# A helical minibinder on the flagellar protein FliT

The surface this binder covers is built from helices, with a band of leucines and isoleucines bordered by polar and charged side chains. It belongs to FliT, a flagellar protein from Caloramator, and the 88-residue minibinder lays its second and third helices against it.

Target sequence: MDAFDILAQYKNISLEILKALSDDEFDNLDTLLDKRQALIDILNNKNKNQIKKIIEDLNLLELETKIQNLLNEKLQSLRNQLKNFNEKKSAAKAYTNKENLDSIFLNKKF

Starting binder: MKLKKMSPKELRKAIIQFLRELPHKSKQQPELIEDKIEIIEEVAEEVDDDDDDDDDDDDDEKFYRFFYPLYKFFKVLIEIYDIVDNNQ

Computed backbone of the complex, before any changes:
């Protein structure tokens, strides 16, 4: 498998990663990232000047930047959700002890 | 090859180390990198601050579901930039 075939597969997998992030499909993301890592591990045996030229010809760094930007958006969204969740969690703890008693009674219907 | 499971603290440190290497290799602005690091530390602290949790593996699973893919992404990204940069 030559360096161009390896990096062409890397590009295709990177496009799948971008789509998975756009669709919030994080379960597939781990498998895709493992495939990318395996391709890079194979490249360690190849000529680095050739690899650099192919990376440039395929615009892989631009694609990596697009993925990085989308990851940043998801990370910021996660931070905001965690801040909102923790504020509600503290208030909910005060009410949850009371509501758990009421829920037990509701579950004992005929 | 399977990677050994990293602790949440080790995973957080590895991601932050990769983020700090990126400006030197990609000419990204350091201010944007520090903002990303700050977000990662905030999320990691939210996972670590749950003292009432008797099931410590469950908190690690939530952390790993998002941050392990992030680690794998930045690891490969640094390897790619090393290849491009080493050819000067």
């Amino acid at each position: 498998m030559d360096a161009f075939d390896i990096l062409a597969q890397y590009k295709n997998i990177s496009l799948e990663i971008l789509k998975a992030l756009s669709d919030d499909e994080f379960d597939n993301l781990d498998t895709l990232l493992d495939k990318r890592q395996a391709l890079i591990d194979i490249l360690n045996n190849k000529n680095k000047n050739q690899i650099k030229k192919i990376i440039e010809d395929l615009n892989l760094l631009e694609l990596e930047t697009k993925i990085q930007n989308l990851l940043n958006e998801k990370l910021q969204s996660l931070r905001n959700q965690l801040k909102n969740f923790n504020e509600k969690k503290s208030a909910a703890k005060a009410y949850t002890n009371k509501e758990n008693l009421d829920s037990i009674f509701l579950n004992k219907k005929f | 090859m399977k990677l050994k499971k990293m602790s949440p603290k080790e995973l957080r440190k590895a991601i932050i180390q990769f983020l700090r290497e990126l400006p030197h290799k990609s000419k990204q602005q350091p201010e944007l990198i520090e903002d990303k690091i700050e977000i990662i530390e905030e999320v990691a602290e939210e996972v670590d601050d749950d003292d009432d949790d008797d099931d410590d593996d469950d908190d690690d699973e939530k952390f790993y579901r998002f941050f392990y893919p992030l680690y794998k992404f930045f690891k490969v990204l640094i390897e790619i930039y090393d290849i491009v940069d080493n050819n000067q």

Every structure and every change in binding here is a computational prediction, not an experimental observation. Each round makes substitutions in the binder and compares the result with the parent sequence, the best design up to that point.

## Across helices 2 and 3

What happens if we change lysine 36 to glutamine, in helix 2, and phenylalanine 66 to leucine, in helix 3? The pair scores above the starting design and becomes the parent sequence. Gln36 keeps the lysine's hydrogen bond to target Gln68. Leu66 retains target Leu78 but gives up Phe26 and Leu75, and binder Leu70 now reaches Leu75. The smaller side chain may let its neighbours settle, though neither substitution is tested alone.

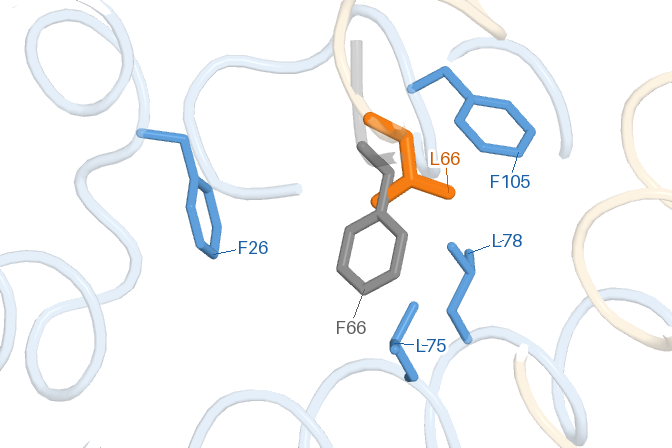
Phenylalanine 66 to leucine, with the old side chain in gray, the new one in orange, and target Phe26, Leu75 and Leu78 in blue. Each close-up shows one of several predicted models, with close polar atoms joined by dashes; some don't hold up in repeat predictions, and the text doesn't count them.

How about glutamate 42 to aspartate, phenylalanine 73 to arginine, lysine 75 to histidine and leucine 77 to phenylalanine? Together they score far below the parent sequence, and no reliable complex is predicted. Binder Phe73 had nestled among target Leu33, Ile67, Gln68 and Leu71. Burying a charge in that largely nonpolar site is a plausible cause, but the other substitutions may contribute.

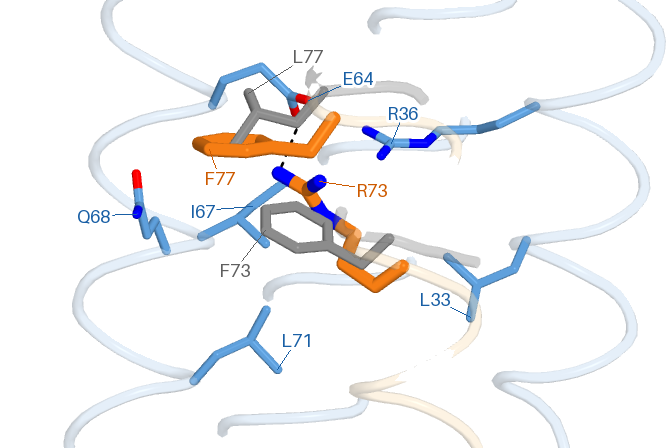
Phenylalanine 73 to arginine and leucine 77 to phenylalanine, with target Leu33, Glu64, Ile67 and Leu71.

Does it matter if we change glutamate 42 to serine and phenylalanine 74 to leucine? The design scores about level, and the parent sequence stays. Ser42 still touches target Arg79 but loses the salt bridges to Arg79 and Lys83, while Leu74 lets go of Gln68. Those interactions seem dispensable, unless new packing by binder Arg65 and Leu66 on target Phe26 compensates.

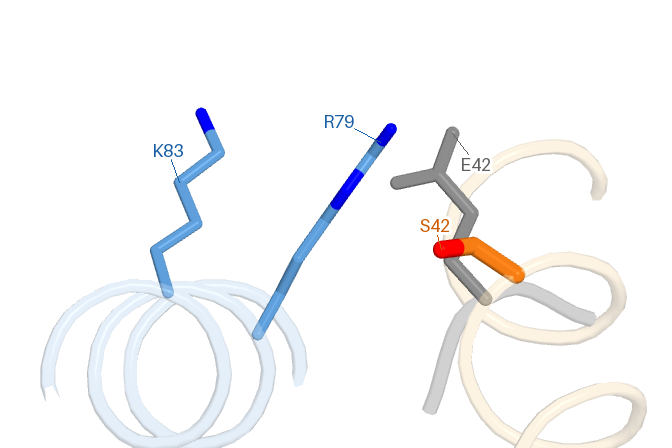
Glutamate 42 to serine, beside target Arg79 and Lys83.

What follows from leucine 22 to tyrosine in helix 1, with leucine 66 to glutamine, leucine 70 to valine and isoleucine 80 to methionine? The set is expected to hurt badly, and the binder's placement becomes uncertain. Binder Leu66 and Leu70 had covered target Leu71, Leu75 and Leu78, and Ile80 had met Tyr10 and Ile55. A polar amide and a shorter valine probably suit the leucine band poorly, although no single culprit can be named.

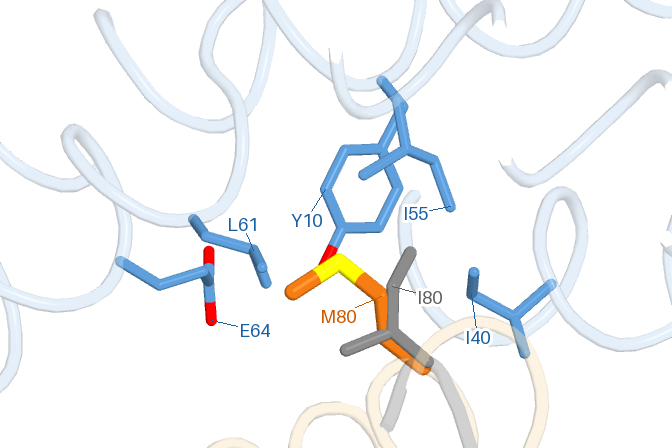
Isoleucine 80 to methionine, among target Tyr10, Ile40 and Ile55.

## The polar edge of helix 3

What does reversing a charge do, with lysine 72 to glutamate? This is expected to hurt. The lysine formed salt bridges with target Asp30 and Asp34. The glutamate still leans on Leu33, but it loses both bridges and puts a negative charge near Asp34, so this acidic patch appears to prefer a positive partner.

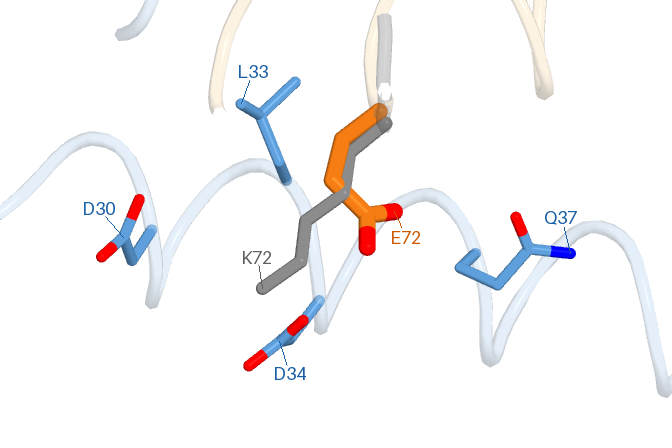
Lysine 72 to glutamate, near target Asp30, Leu33 and Asp34.

And removing a charge, with glutamate 79 to glutamine? The predicted binding hardly moves, so the parent sequence is kept. Both side chains hydrogen-bond to target Gln37 and rest on Ile40. Glutamine ends the close approach of like charges at target Asp41, but that repulsion apparently costs little.

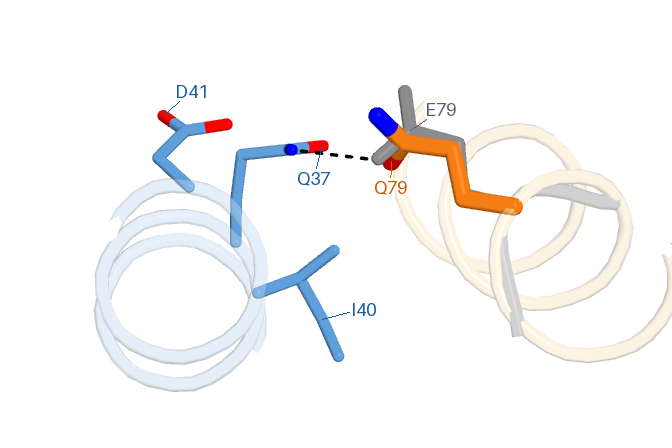
Glutamate 79 to glutamine, alongside target Gln37, Ile40 and Asp41.

Suppose we combine glutamate 46 to serine, lysine 72 to histidine, valine 76 to phenylalanine and isoleucine 80 to valine? This scores far below the parent sequence, with no trustworthy binding position. Binder Glu46 had hydrogen-bonded to target Asn86, and Val76 had fitted against Tyr10 and Gln37. A bulky ring may crowd that spot, and a mostly neutral histidine would serve Asp30 and Asp34 poorly, but these effects cannot be separated.

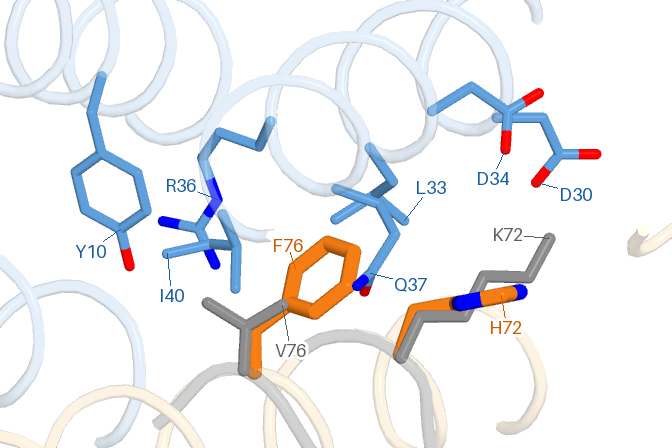
Valine 76 to phenylalanine and lysine 72 to histidine, with target Tyr10, Asp30, Asp34 and Gln37.

## Along helix 3 to the tail

Where do phenylalanine 63 to isoleucine, arginine 65 to leucine, phenylalanine 73 to tyrosine and asparagine 86 to aspartate take us? They score above the parent sequence, and all are carried forward. Binder positions 63 and 65 make no lasting contact before or after, and 86 only grazes the target. Tyr73 keeps the ring's packing and adds a hydrogen bond to target Glu64, making it the likeliest contributor, though it is not isolated. Binder Gln29 also gains a hydrogen bond to target Thr65.

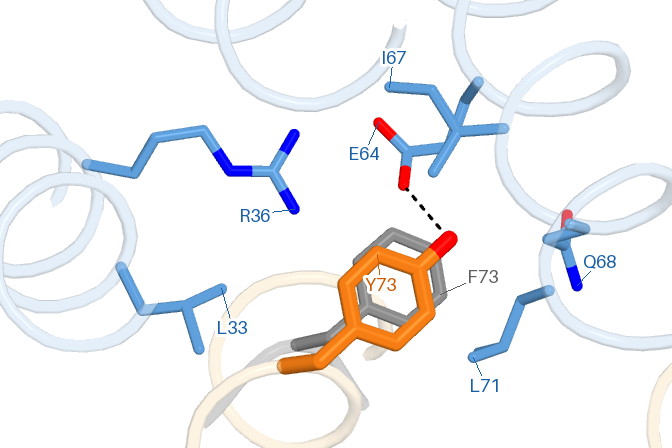
Phenylalanine 73 to tyrosine, with target Leu33, Glu64, Ile67 and Leu71.

Does shape matter at equal size, as in isoleucine 80 to leucine? The leucine scores below the parent sequence. It keeps target Ile55 and adds Tyr10 and Ile40, so local contacts do not explain the drop. Farther off, binder Gln29 and Gln36 lose hydrogen bonds to target Thr65 and the Gln68 backbone, perhaps reflecting a shift of the whole binder.

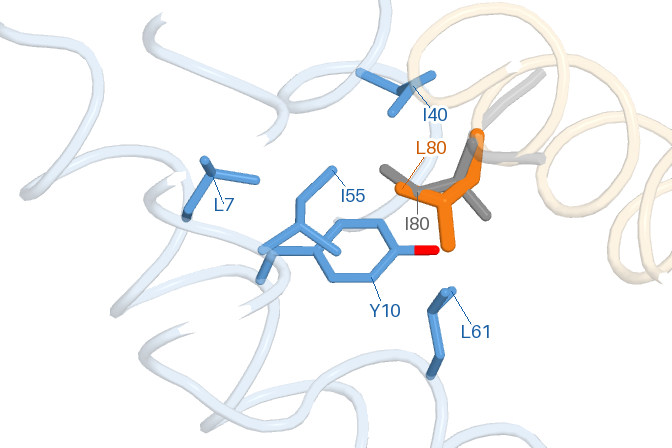
Isoleucine 80 to leucine, near target Tyr10, Ile40 and Ile55.

What about valine 76 to alanine? Trimming this side chain is expected to hurt. Valine sat against target Tyr10, Arg36 and Gln37, whereas alanine only brushes Gln37 and Ile40, probably leaving the site underfilled. The same distant hydrogen bonds disappear too.

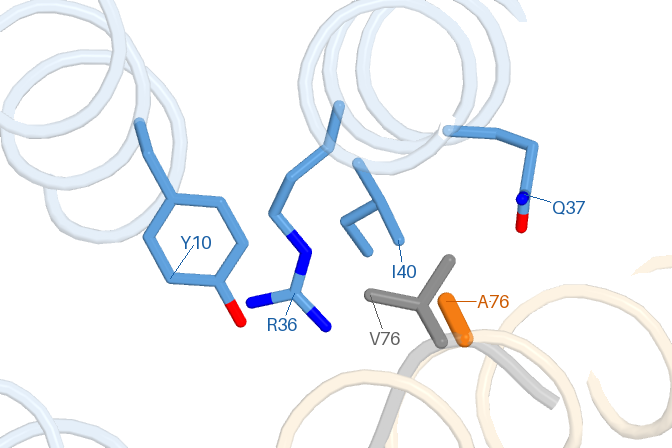
Valine 76 to alanine, facing target Tyr10, Arg36, Gln37 and Ile40.

How does valine 76 to lysine fare, joined by isoleucine 39 to valine, lysine 62 to methionine and lysine 75 to tyrosine? The combination scores far below the parent sequence and yields no dependable complex. Lysine would bring a long, positive side chain to a site that includes target Arg36. Binder Lys75's hydrogen bond to Gln37 and Ile39's packing on Leu75 and Gln76 are also at stake, so the cause remains open.

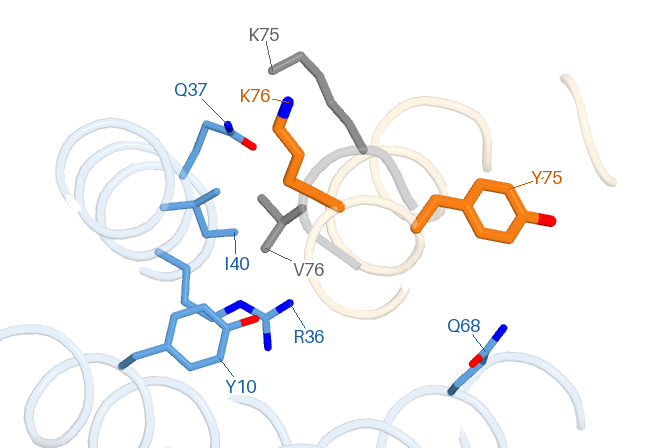
Valine 76 to lysine and lysine 75 to tyrosine, with target Tyr10, Arg36 and Gln37.

What comes of isoleucine 83 to methionine, near the end of helix 3? It scores below the parent sequence. Methionine keeps target Ile51 and extends to Leu43, yet those hydrogen bonds from binder Gln29 and Gln36 are lost again. As at position 80, touching more of the target need not improve the overall fit.

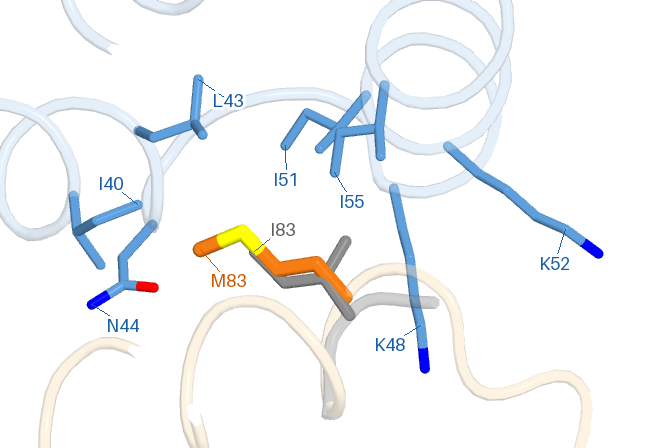
Isoleucine 83 to methionine, beside target Leu43, Ile51 and Ile55.

And glutamine 88 to asparagine, in the binder's tail? It is expected to make no real difference and is not kept. Neither amide holds a steady contact with the target, so shortening this one has little to disturb.

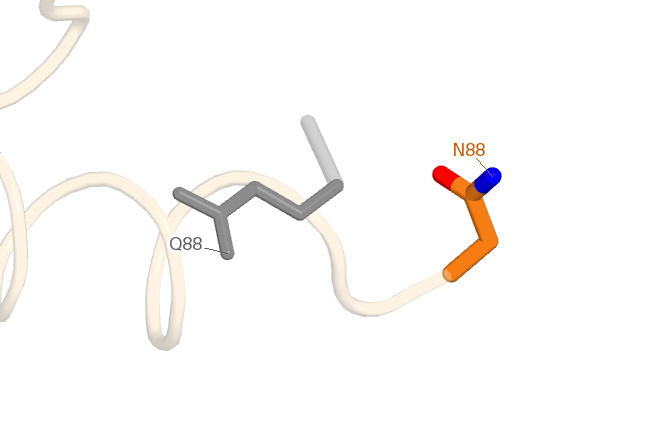
Glutamine 88 to asparagine, with the old binder laid onto the new pose and no target residue near enough to draw.

## The end of helix 2 and the middle of helix 3

What if we change aspartate 50 to isoleucine, in helix 2? This is expected to help, and it joins the parent sequence. The aspartate formed a salt bridge with target Lys89, while isoleucine lies against Phe85. Covering an aromatic ring may be worth more than an ion pair that competes with water.

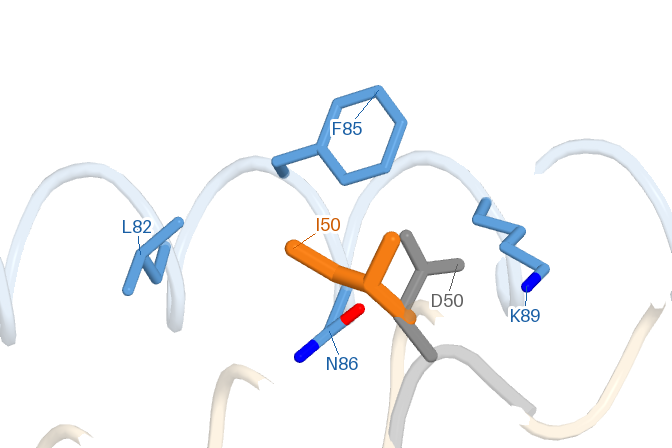
Aspartate 50 to isoleucine, near target Phe85 and Lys89.

What is the effect of leucine 77 to histidine? The design scores below the parent sequence. Histidine preserves the packing on target Glu64 and Gln68 and even hydrogen-bonds to Glu64, but binder Tyr81 loses its hydrogen bond to Gln68. The new bond may not repay that loss and the cost of burying a polar ring.

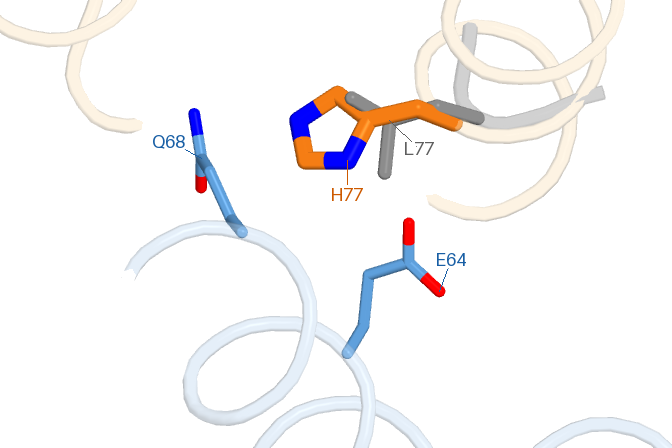
Leucine 77 to histidine, against target Glu64 and Gln68.

What happens with tyrosine 73 to alanine alongside isoleucine 83 to methionine? The pair is expected to hurt severely. Ala73 makes only a backbone hydrogen bond to target Gln68, giving up the packing on Leu33, Ile67 and Leu71 and the bond to Glu64. Met83 touches Leu43, Ile51 and Ile55. It cost less on its own in an earlier parent sequence, so the missing ring probably explains much of the drop.

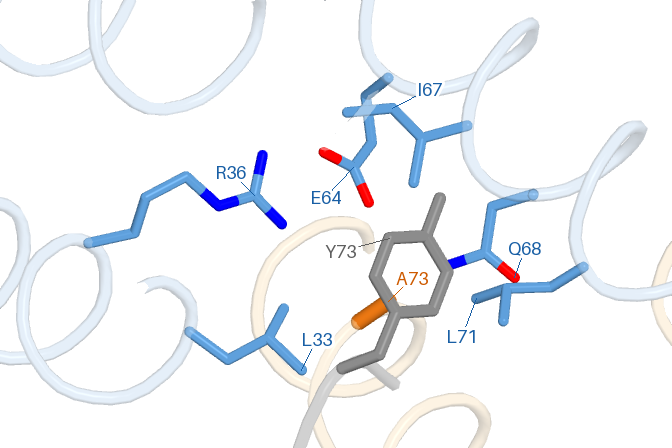
Tyrosine 73 to alanine, with target Leu33, Glu64, Ile67 and Leu71.

## The whole interface

The best design scores far above the start, with a confidently predicted interface. Its substituted residues are Gln36, Ile50, Ile63, Leu65, Leu66, Tyr73 and Asp86.

Best binder: MKLKKMSPKELRKAIIQFLRELPHKSKQQPELIEDQIEIIEEVAEEVDDIDDDDDDDDDDEKIYLLFYPLYKYFKVLIEIYDIVDDNQ

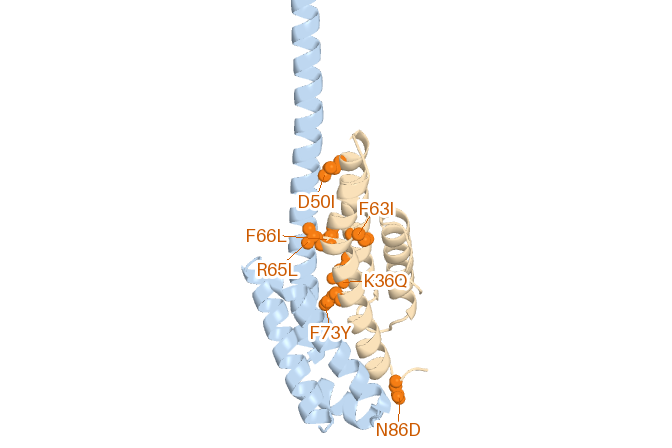
The final complex, with the target in pale blue, the binder in pale orange and the substituted side chains as orange spheres.

What does this target want? The predictions favor an aromatic ring at binder position 73, with tyrosine able to meet both the nonpolar site and target Glu64. Around it they favor compact hydrophobic side chains: Val76, Leu77, Ile80 and Ile83, with Ile50 against target Phe85. Binder Ile39, Val43, Leu66 and Leu70 cover the leucine band, though none is tested alone. At the edge, position 72 needs a positive charge for target Asp30 and Asp34, while Gln29 and Gln36 supply hydrogen bonds. Positions 42, 74, 79 and 88 appear more tolerant.

The predictions argue against an acid at 72, shrinking 73 or 76, histidine at 77, and replacing the isoleucines at 80 and 83 merely to touch more of the target.